# Mutating a nanobody against an archaeal nucleoside 2-deoxyribosyltransferase

Our target was a nucleoside 2-deoxyribosyltransferase from Archaea. The site lay mostly on its helices, with a few strand residues alongside, and it mixed tyrosines with many charged side chains.

The target sequence: MKKVFIGQAVTGQDIESLKKEMERVYSALSQAGYKPYSTLEEEGRNKFQKAGDWIRHAFETIDKHDIFLAIVRTEHRSEGMLMEIGYVLSKKKKLVLAINKNVKNSYLADVADEVIEWETLDELESKLEKLKI

The starting nanobody: QVQLQESGGGSVQAGGSLTLSCAASGYTNGTVAMGWFRQAPGKENEGVAAIFFALGITTYADSVKGRFTISRDNAKDTVYLRMNSLKPEDTAIYYCASEVWDEEEPDFYDYWGQGTQVTVSS

This is the structural model for those sequences.
Amino acid sequence: MKKVFIGQAVTGQDIESLKKEMERVYSALSQAGYKPYSTLEEEGRNKFQKAGDWIRHAFETIDKHDIFLAIVRTEHRSEGMLMEIGYVLSKKKKLVLAINKNVKNSYLADVADEVIEWETLDELESKLEKLKI
Amino acid sequence: QVQLQESGGGSVQAGGSLTLSCAASGYTNGTVAMGWFRQAPGKENEGVAAIFFALGITTYADSVKGRFTISRDNAKDTVYLRMNSLKPEDTAIYYCASEVWDEEEPDFYDYWGQGTQVTVSS
């Protein structure tokens, strides 16, 4: 079973809405035969004194996943997600970009191995349920 | 190392209910998720339900949605699978599984129980 690390912006998000959305994303990936993991899995186990230690831990866990799935919802650029994507590119790990159709002028689509465009959560779910990498 | 012990299996008539338990012991600090898989005679293992520990996210196979509920007792390192409205096609060996991140030797490790039989008669 291939393992998928999900990267996304968390800062400034409505956390309760994000949790509900991720429940649907996790279910879609699980139905497609993938094992999902995200930075949200680490929030309840935050043991790092420095934010920099958190990103280095994220790199360790990314190393243990087959695919990095970046979910981009808005024009906001998360520092952490961008560092994770840079790490993924440097390690030549598979990068899948799930980017909302309303997001314009992003370099990320040019560097991703696969691009999934979406407008609604239903559309994102449907495309992730059929993901074959 | 983690040990998983399933219990609560047995025989029941169609429409009945059972609750499975999975108790985890040993090194459980880094548990990311626990869940249930099943294997019916002549079929491959399939995922049934999972609970992800950090946010309490649960996932279900389409075939069991609305009938099965996975839950966790945080104080006891135990997960439960409440199975309602059981059908003959739910007959299988049910395996508990755990995914654990080990900080001392950084990697994800999977642990499996020995399985418990569930038999649903018509």

Every structure here was computed, and every change in binding was judged from those models, with nothing measured at the bench. Residues are numbered sequentially along each chain, not by an antibody scheme.

Let's walk around the starting model. In the nanobody's CDR1, V32 rested on target Y37. In CDR2, F52, I57 and T59 gathered around target Y26. In CDR3, W101 and F108 lay against target T61 and K64, while the acidic E99, D107 and D110 paired with target lysines.

Trial 1. Predicted affinity for the target fell sharply after F108V/D110L, in CDR3. The ring of F108 had lain among target Y37, T61, K64 and H65, and D110 had formed a salt bridge with target K35. The variant could not be placed reliably. It gave up a ring and a charge together, so we could not apportion the blame.

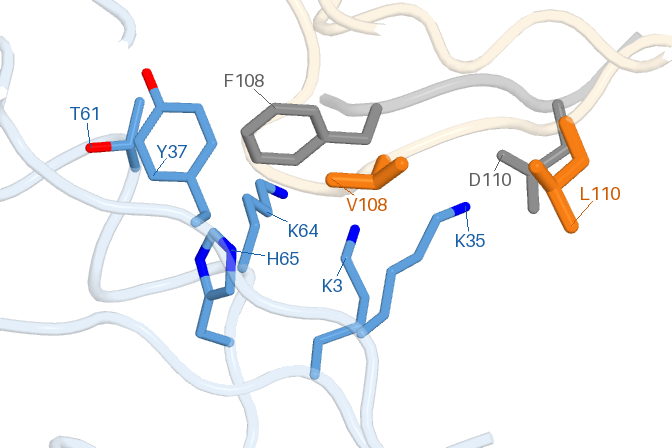
F108V/D110L laid onto the earlier pose near target K35, Y37, T61, K64 and H65, with old side chains in gray, new ones in orange and target residues in blue. In every panel, a dashed line is a polar contact in that particular model; only those that persist from model to model count as bonds in the text.

Trial 2. The computed effect of E103K, in CDR3, was strongly detrimental to affinity. E103 had held no steady contact with the target, yet reversing its charge left the model without a dependable pose. The contacts did not explain this.

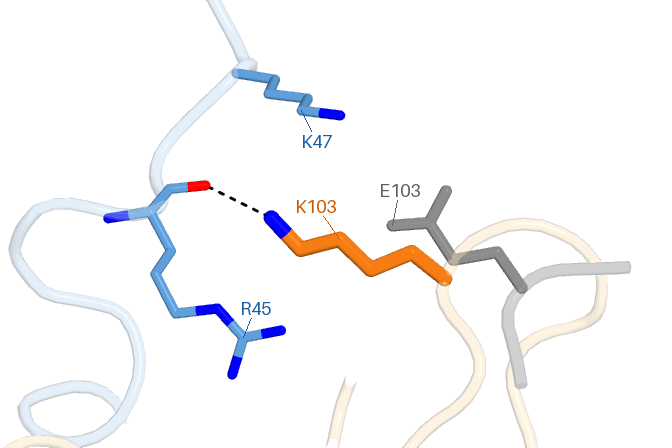
E103K, shown with target R45 and K47.

Trial 3. For this binder, T59G in CDR2 was predicted to hinder binding severely. The threonine had rested against target Y26 and S27, and with glycine no convincing arrangement emerged. Removing the side chain probably cost that packing and may have loosened the backbone too.

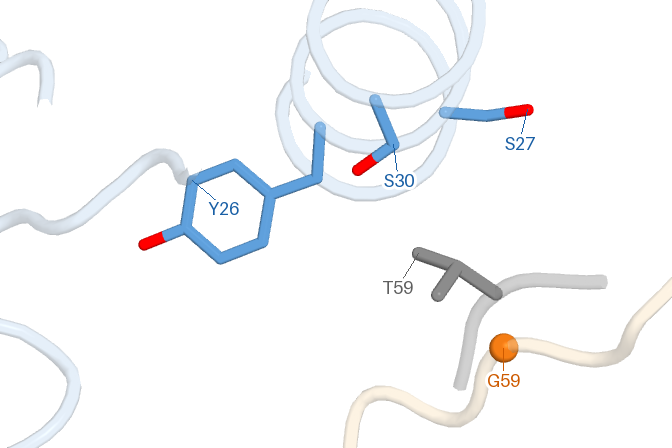
T59G, shown with target Y26, S27 and S30.

Trial 4. Modelled affinity improved after V32I, in CDR1. Valine had touched only Y37 on the target, whereas isoleucine kept that contact and also reached R45. Its extra carbon plausibly filled spare room between the two. Although binder L55 stopped packing against target K19, this variant became the working design.

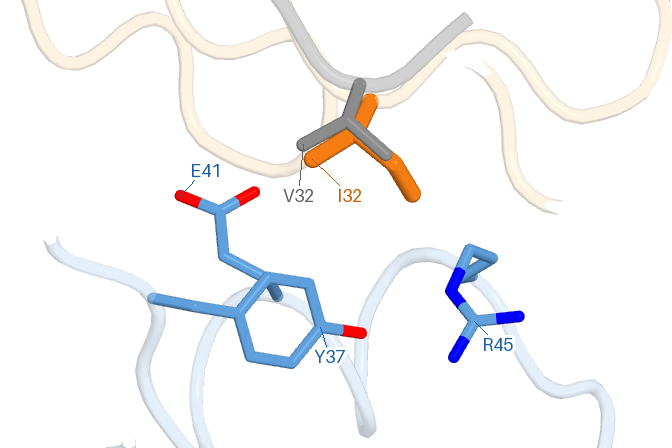
V32I, shown with target Y37, E41 and R45.

Trial 5. The expected effect of L55I, in CDR2, was beneficial to affinity. Leucine had leaned on target L40, with a backbone hydrogen bond to K19. Isoleucine, which branches closer to the backbone, met target Y26, L40 and E41, suggesting a better fit at the same size. Binder T58 gained a backbone hydrogen bond to target E23 and binder F108 reached target K3, while binder F52 let go of E41. The mutation was carried forward.

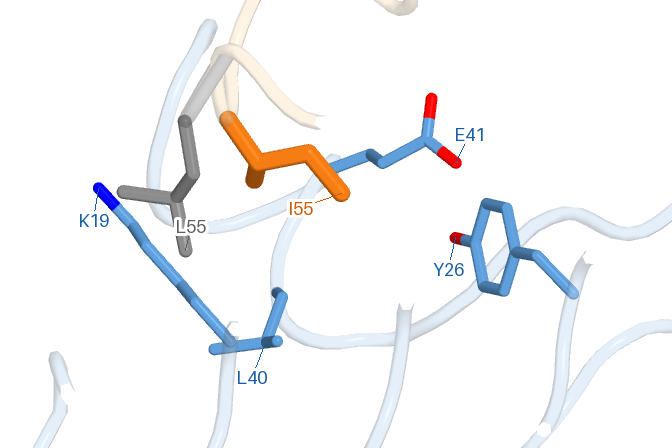
L55I, shown with target K19, Y26, L40 and E41.

Trial 6. In this nanobody, T31I in CDR1 was predicted to be roughly binding-neutral. The backbone of T31 had hydrogen-bonded to target R45 in the starting model, but by now the residue had no lasting contact. Isoleucine found none either, and the working design kept threonine.

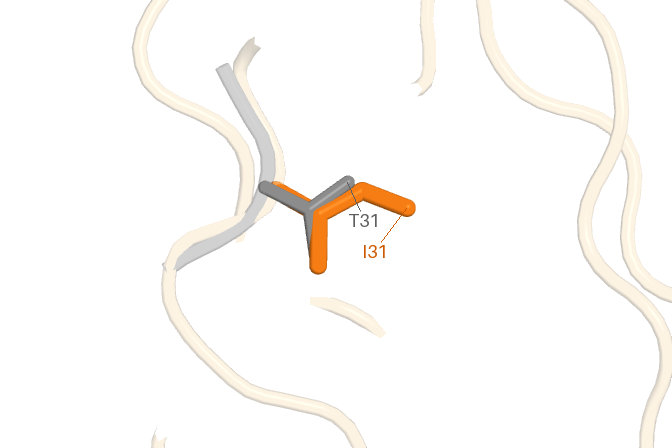
T31I, with no target residue close enough to be drawn.

Trial 7. Computed affinity rose after A54V/P106K. In CDR2, alanine had touched only target G44, and valine added E41 and R45. In CDR3, proline had just grazed target E60 and K64, whereas lysine lay against E60 and formed a salt bridge with it. Binder W101 meanwhile lost its contact with E60. The broader packing, the charge pair or both could have been responsible, and both mutations entered the working design.

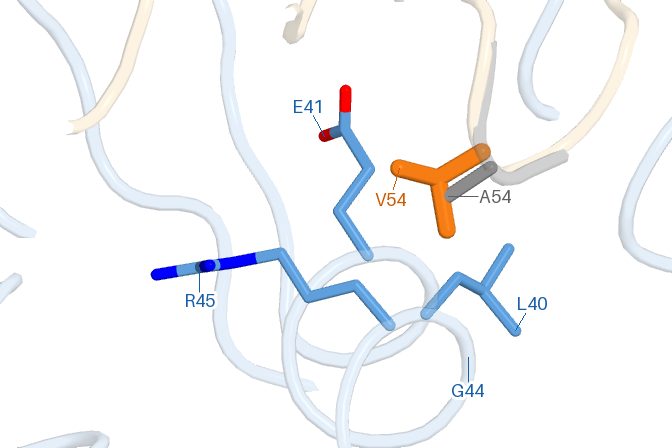
A54V, shown with target L40, E41, G44 and R45.

Trial 8. The predicted effect on affinity of V54P was highly detrimental. Proline kept target E41 but traded G44 and R45 for E42 and E43. Its neighbours changed too: binder F52 lost target P36, and binder I55 lost target Y26 and E41. Binder F52 and W101 regained target E41 and E60, respectively, but that did not compensate. Proline's constrained backbone may have distorted CDR2.

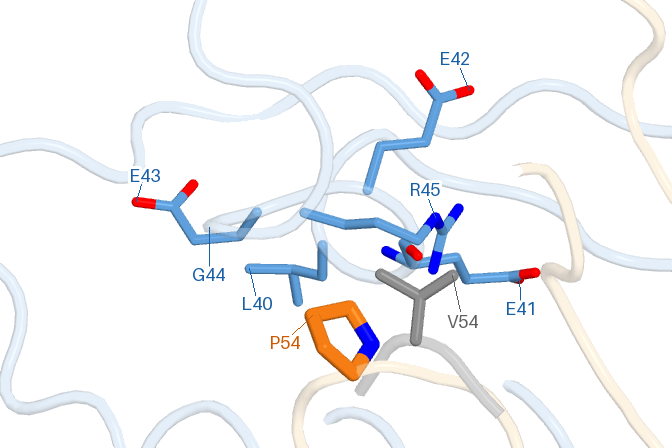
V54P, shown with target residues L40 through R45.

Trial 9. For this binder, I32N was expected to hinder binding. Asparagine made a hydrogen bond to target E41 in place of isoleucine's packing against Y37 and R45. Among several shifts elsewhere, target K3 switched its salt bridge from binder E99 to D107, and binder E103 lost a hydrogen bond to target H57. A polar contact here seemed a poor substitute for nonpolar bulk.

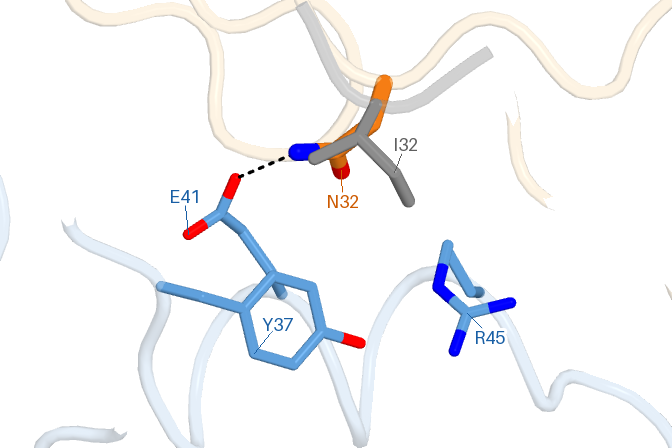
I32N, shown with target Y37, E41 and R45.

Trial 10. Modelled affinity dropped steeply after W101R/D107G, in CDR3. The tryptophan had spread across target R45, H57 and T61, and the aspartate had formed a salt bridge with target K64. The variant's position on the target was uncertain. Losing the ring, losing the acid or bringing arginine near basic residues could each have mattered.

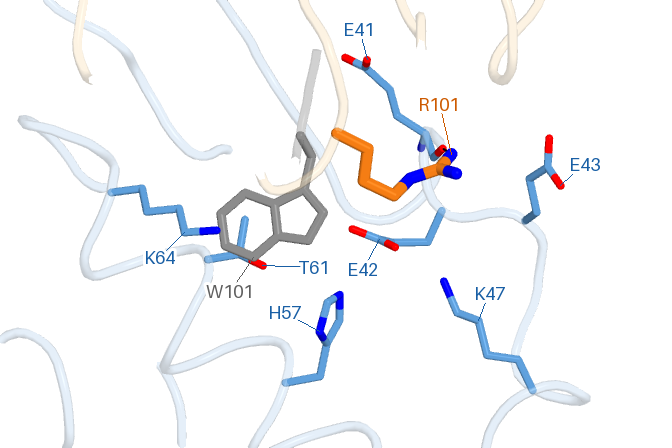
W101R, shown with target residues including E41, K47, H57, T61 and K64.

Trial 11. The effect of F108T/D110Y on predicted affinity was again very harmful. F108 had by now been touching target K3 as well as Y37, T61, K64 and H65, and D110 had still been paired with target K35. As in trial 1, replacing both left no trustworthy pose. A new ring at 110 apparently could not make up for what was removed.

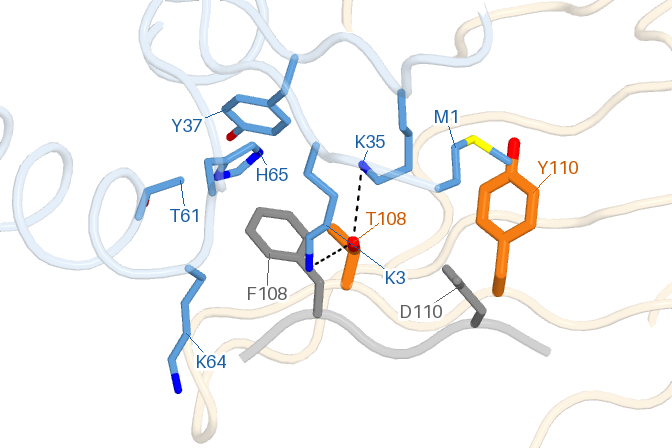
F108T/D110Y, shown with target K3, K35, Y37, T61, K64 and H65.

Trial 12. On its own, D110T was predicted to hinder binding. Threonine still hydrogen-bonded to target K35, but aspartate's salt bridge was gone, and binder E99 lost its bridge to the same lysine. Here we had position 110 in isolation, and the result suggested that the negative charge itself mattered.

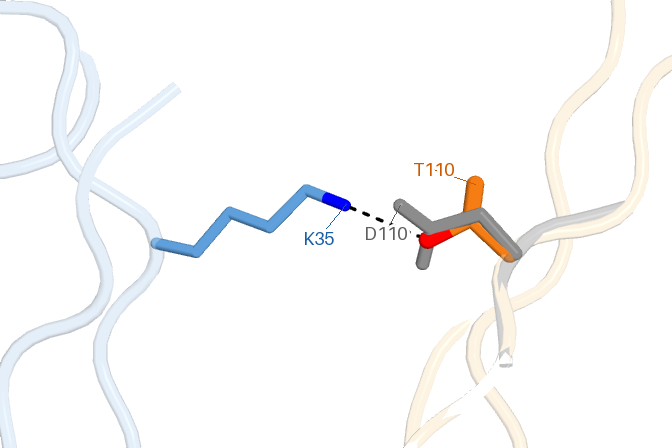
D110T, shown with target K35.

Trial 13. Expected affinity was essentially unchanged after A33S, in CDR1. Neither alanine nor serine engaged the target consistently. Binder D62, in the framework, picked up a backbone hydrogen bond to target Q31 without evident benefit, and the mutation was not kept.

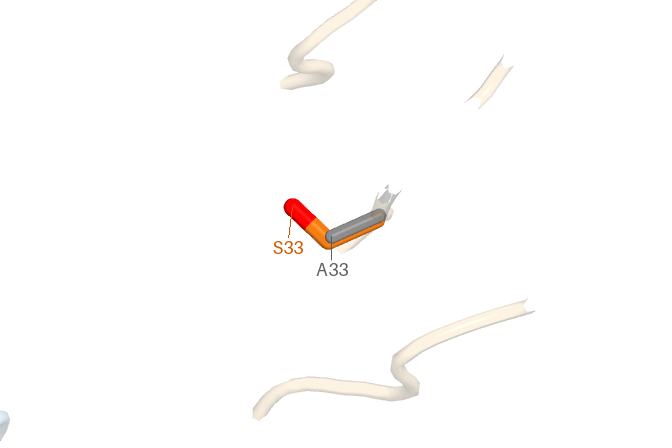
A33S, with no target residue near enough to appear.

Trial 14. Little or no effect on affinity was expected from Y109K, in CDR3. Although it sat between F108 and D110, this position made no stable target contact with either side chain. A few contacts shifted elsewhere, including the loss of binder E103's hydrogen bond to target H57 and of its close approach to the like-charged E60. The working design kept tyrosine.

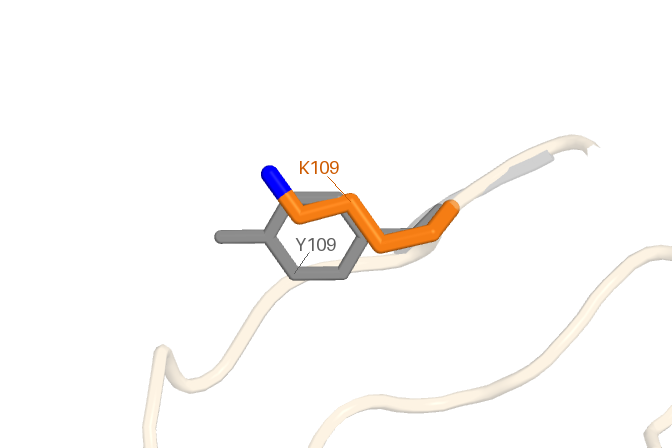
Y109K, with no target residue within drawing range.

Trial 15. For this binder, F108D was computed to weaken binding. Aspartate formed salt bridges with target K3 and K35, but the ring's packing against Y37, T61, K64 and H65 disappeared. Notice also that binder E99 lost its bridges to those same two lysines. The new acid seemed largely to take over existing partners while leaving the ring's patch uncovered.

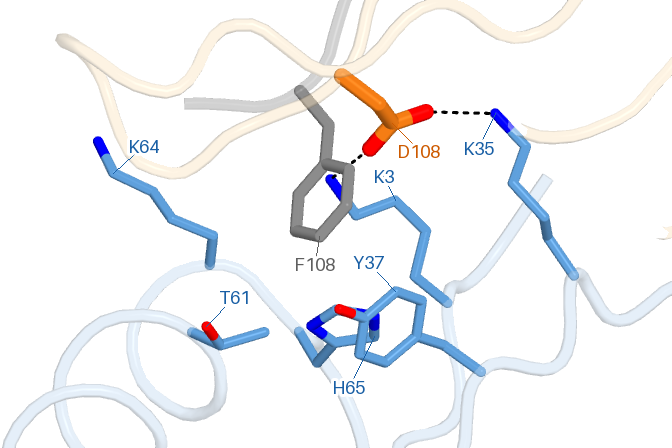
F108D, shown with target K3, K35, Y37, T61, K64 and H65.

The best design overall was therefore the one from trial 7, carrying V32I/A54V/L55I/P106K. Its interface was modelled with confidence, and it was predicted to bind far better than the starting nanobody.

Its sequence: QVQLQESGGGSVQAGGSLTLSCAASGYTNGTIAMGWFRQAPGKENEGVAAIFFVIGITTYADSVKGRFTISRDNAKDTVYLRMNSLKPEDTAIYYCASEVWDEEEKDFYDYWGQGTQVTVSS

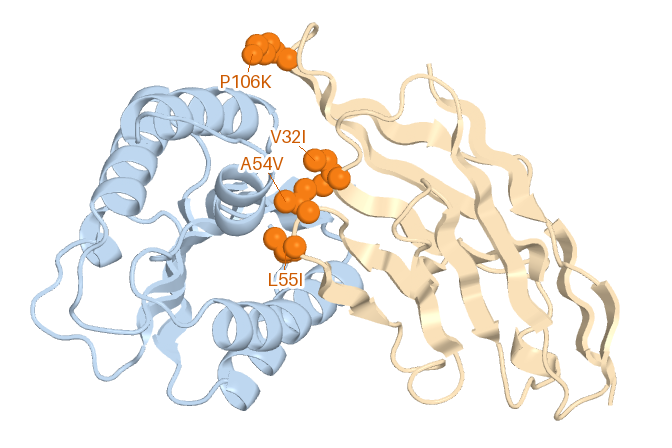
The whole final complex, with the target in pale blue, the binder in pale orange and the side chains that differ from the start as orange spheres.

So what did this target want from a binder? In CDR1 and CDR2, the predictions favored branched, nonpolar side chains: isoleucine at 32 against target Y37 and R45, and isoleucine at 55 against target Y26, L40 and E41. They also favored keeping threonine at 59, beside target Y26 and S27. Valine at 54 and lysine at 106, the latter facing target E60, were favored as a pair.

In CDR3, the predictions favored phenylalanine at 108, on the patch around target Y37, and an acid at 110 for target K35. Binder W101 and D107 also looked worth keeping, though they were only changed together.

The things to avoid, by these models, were proline at 54, glycine at 59, lysine at 103, and trading packing at 32 or 108 for polar contacts. The mutations tried at 31, 33 and 109, which had no steady hold on the target, made little predicted difference.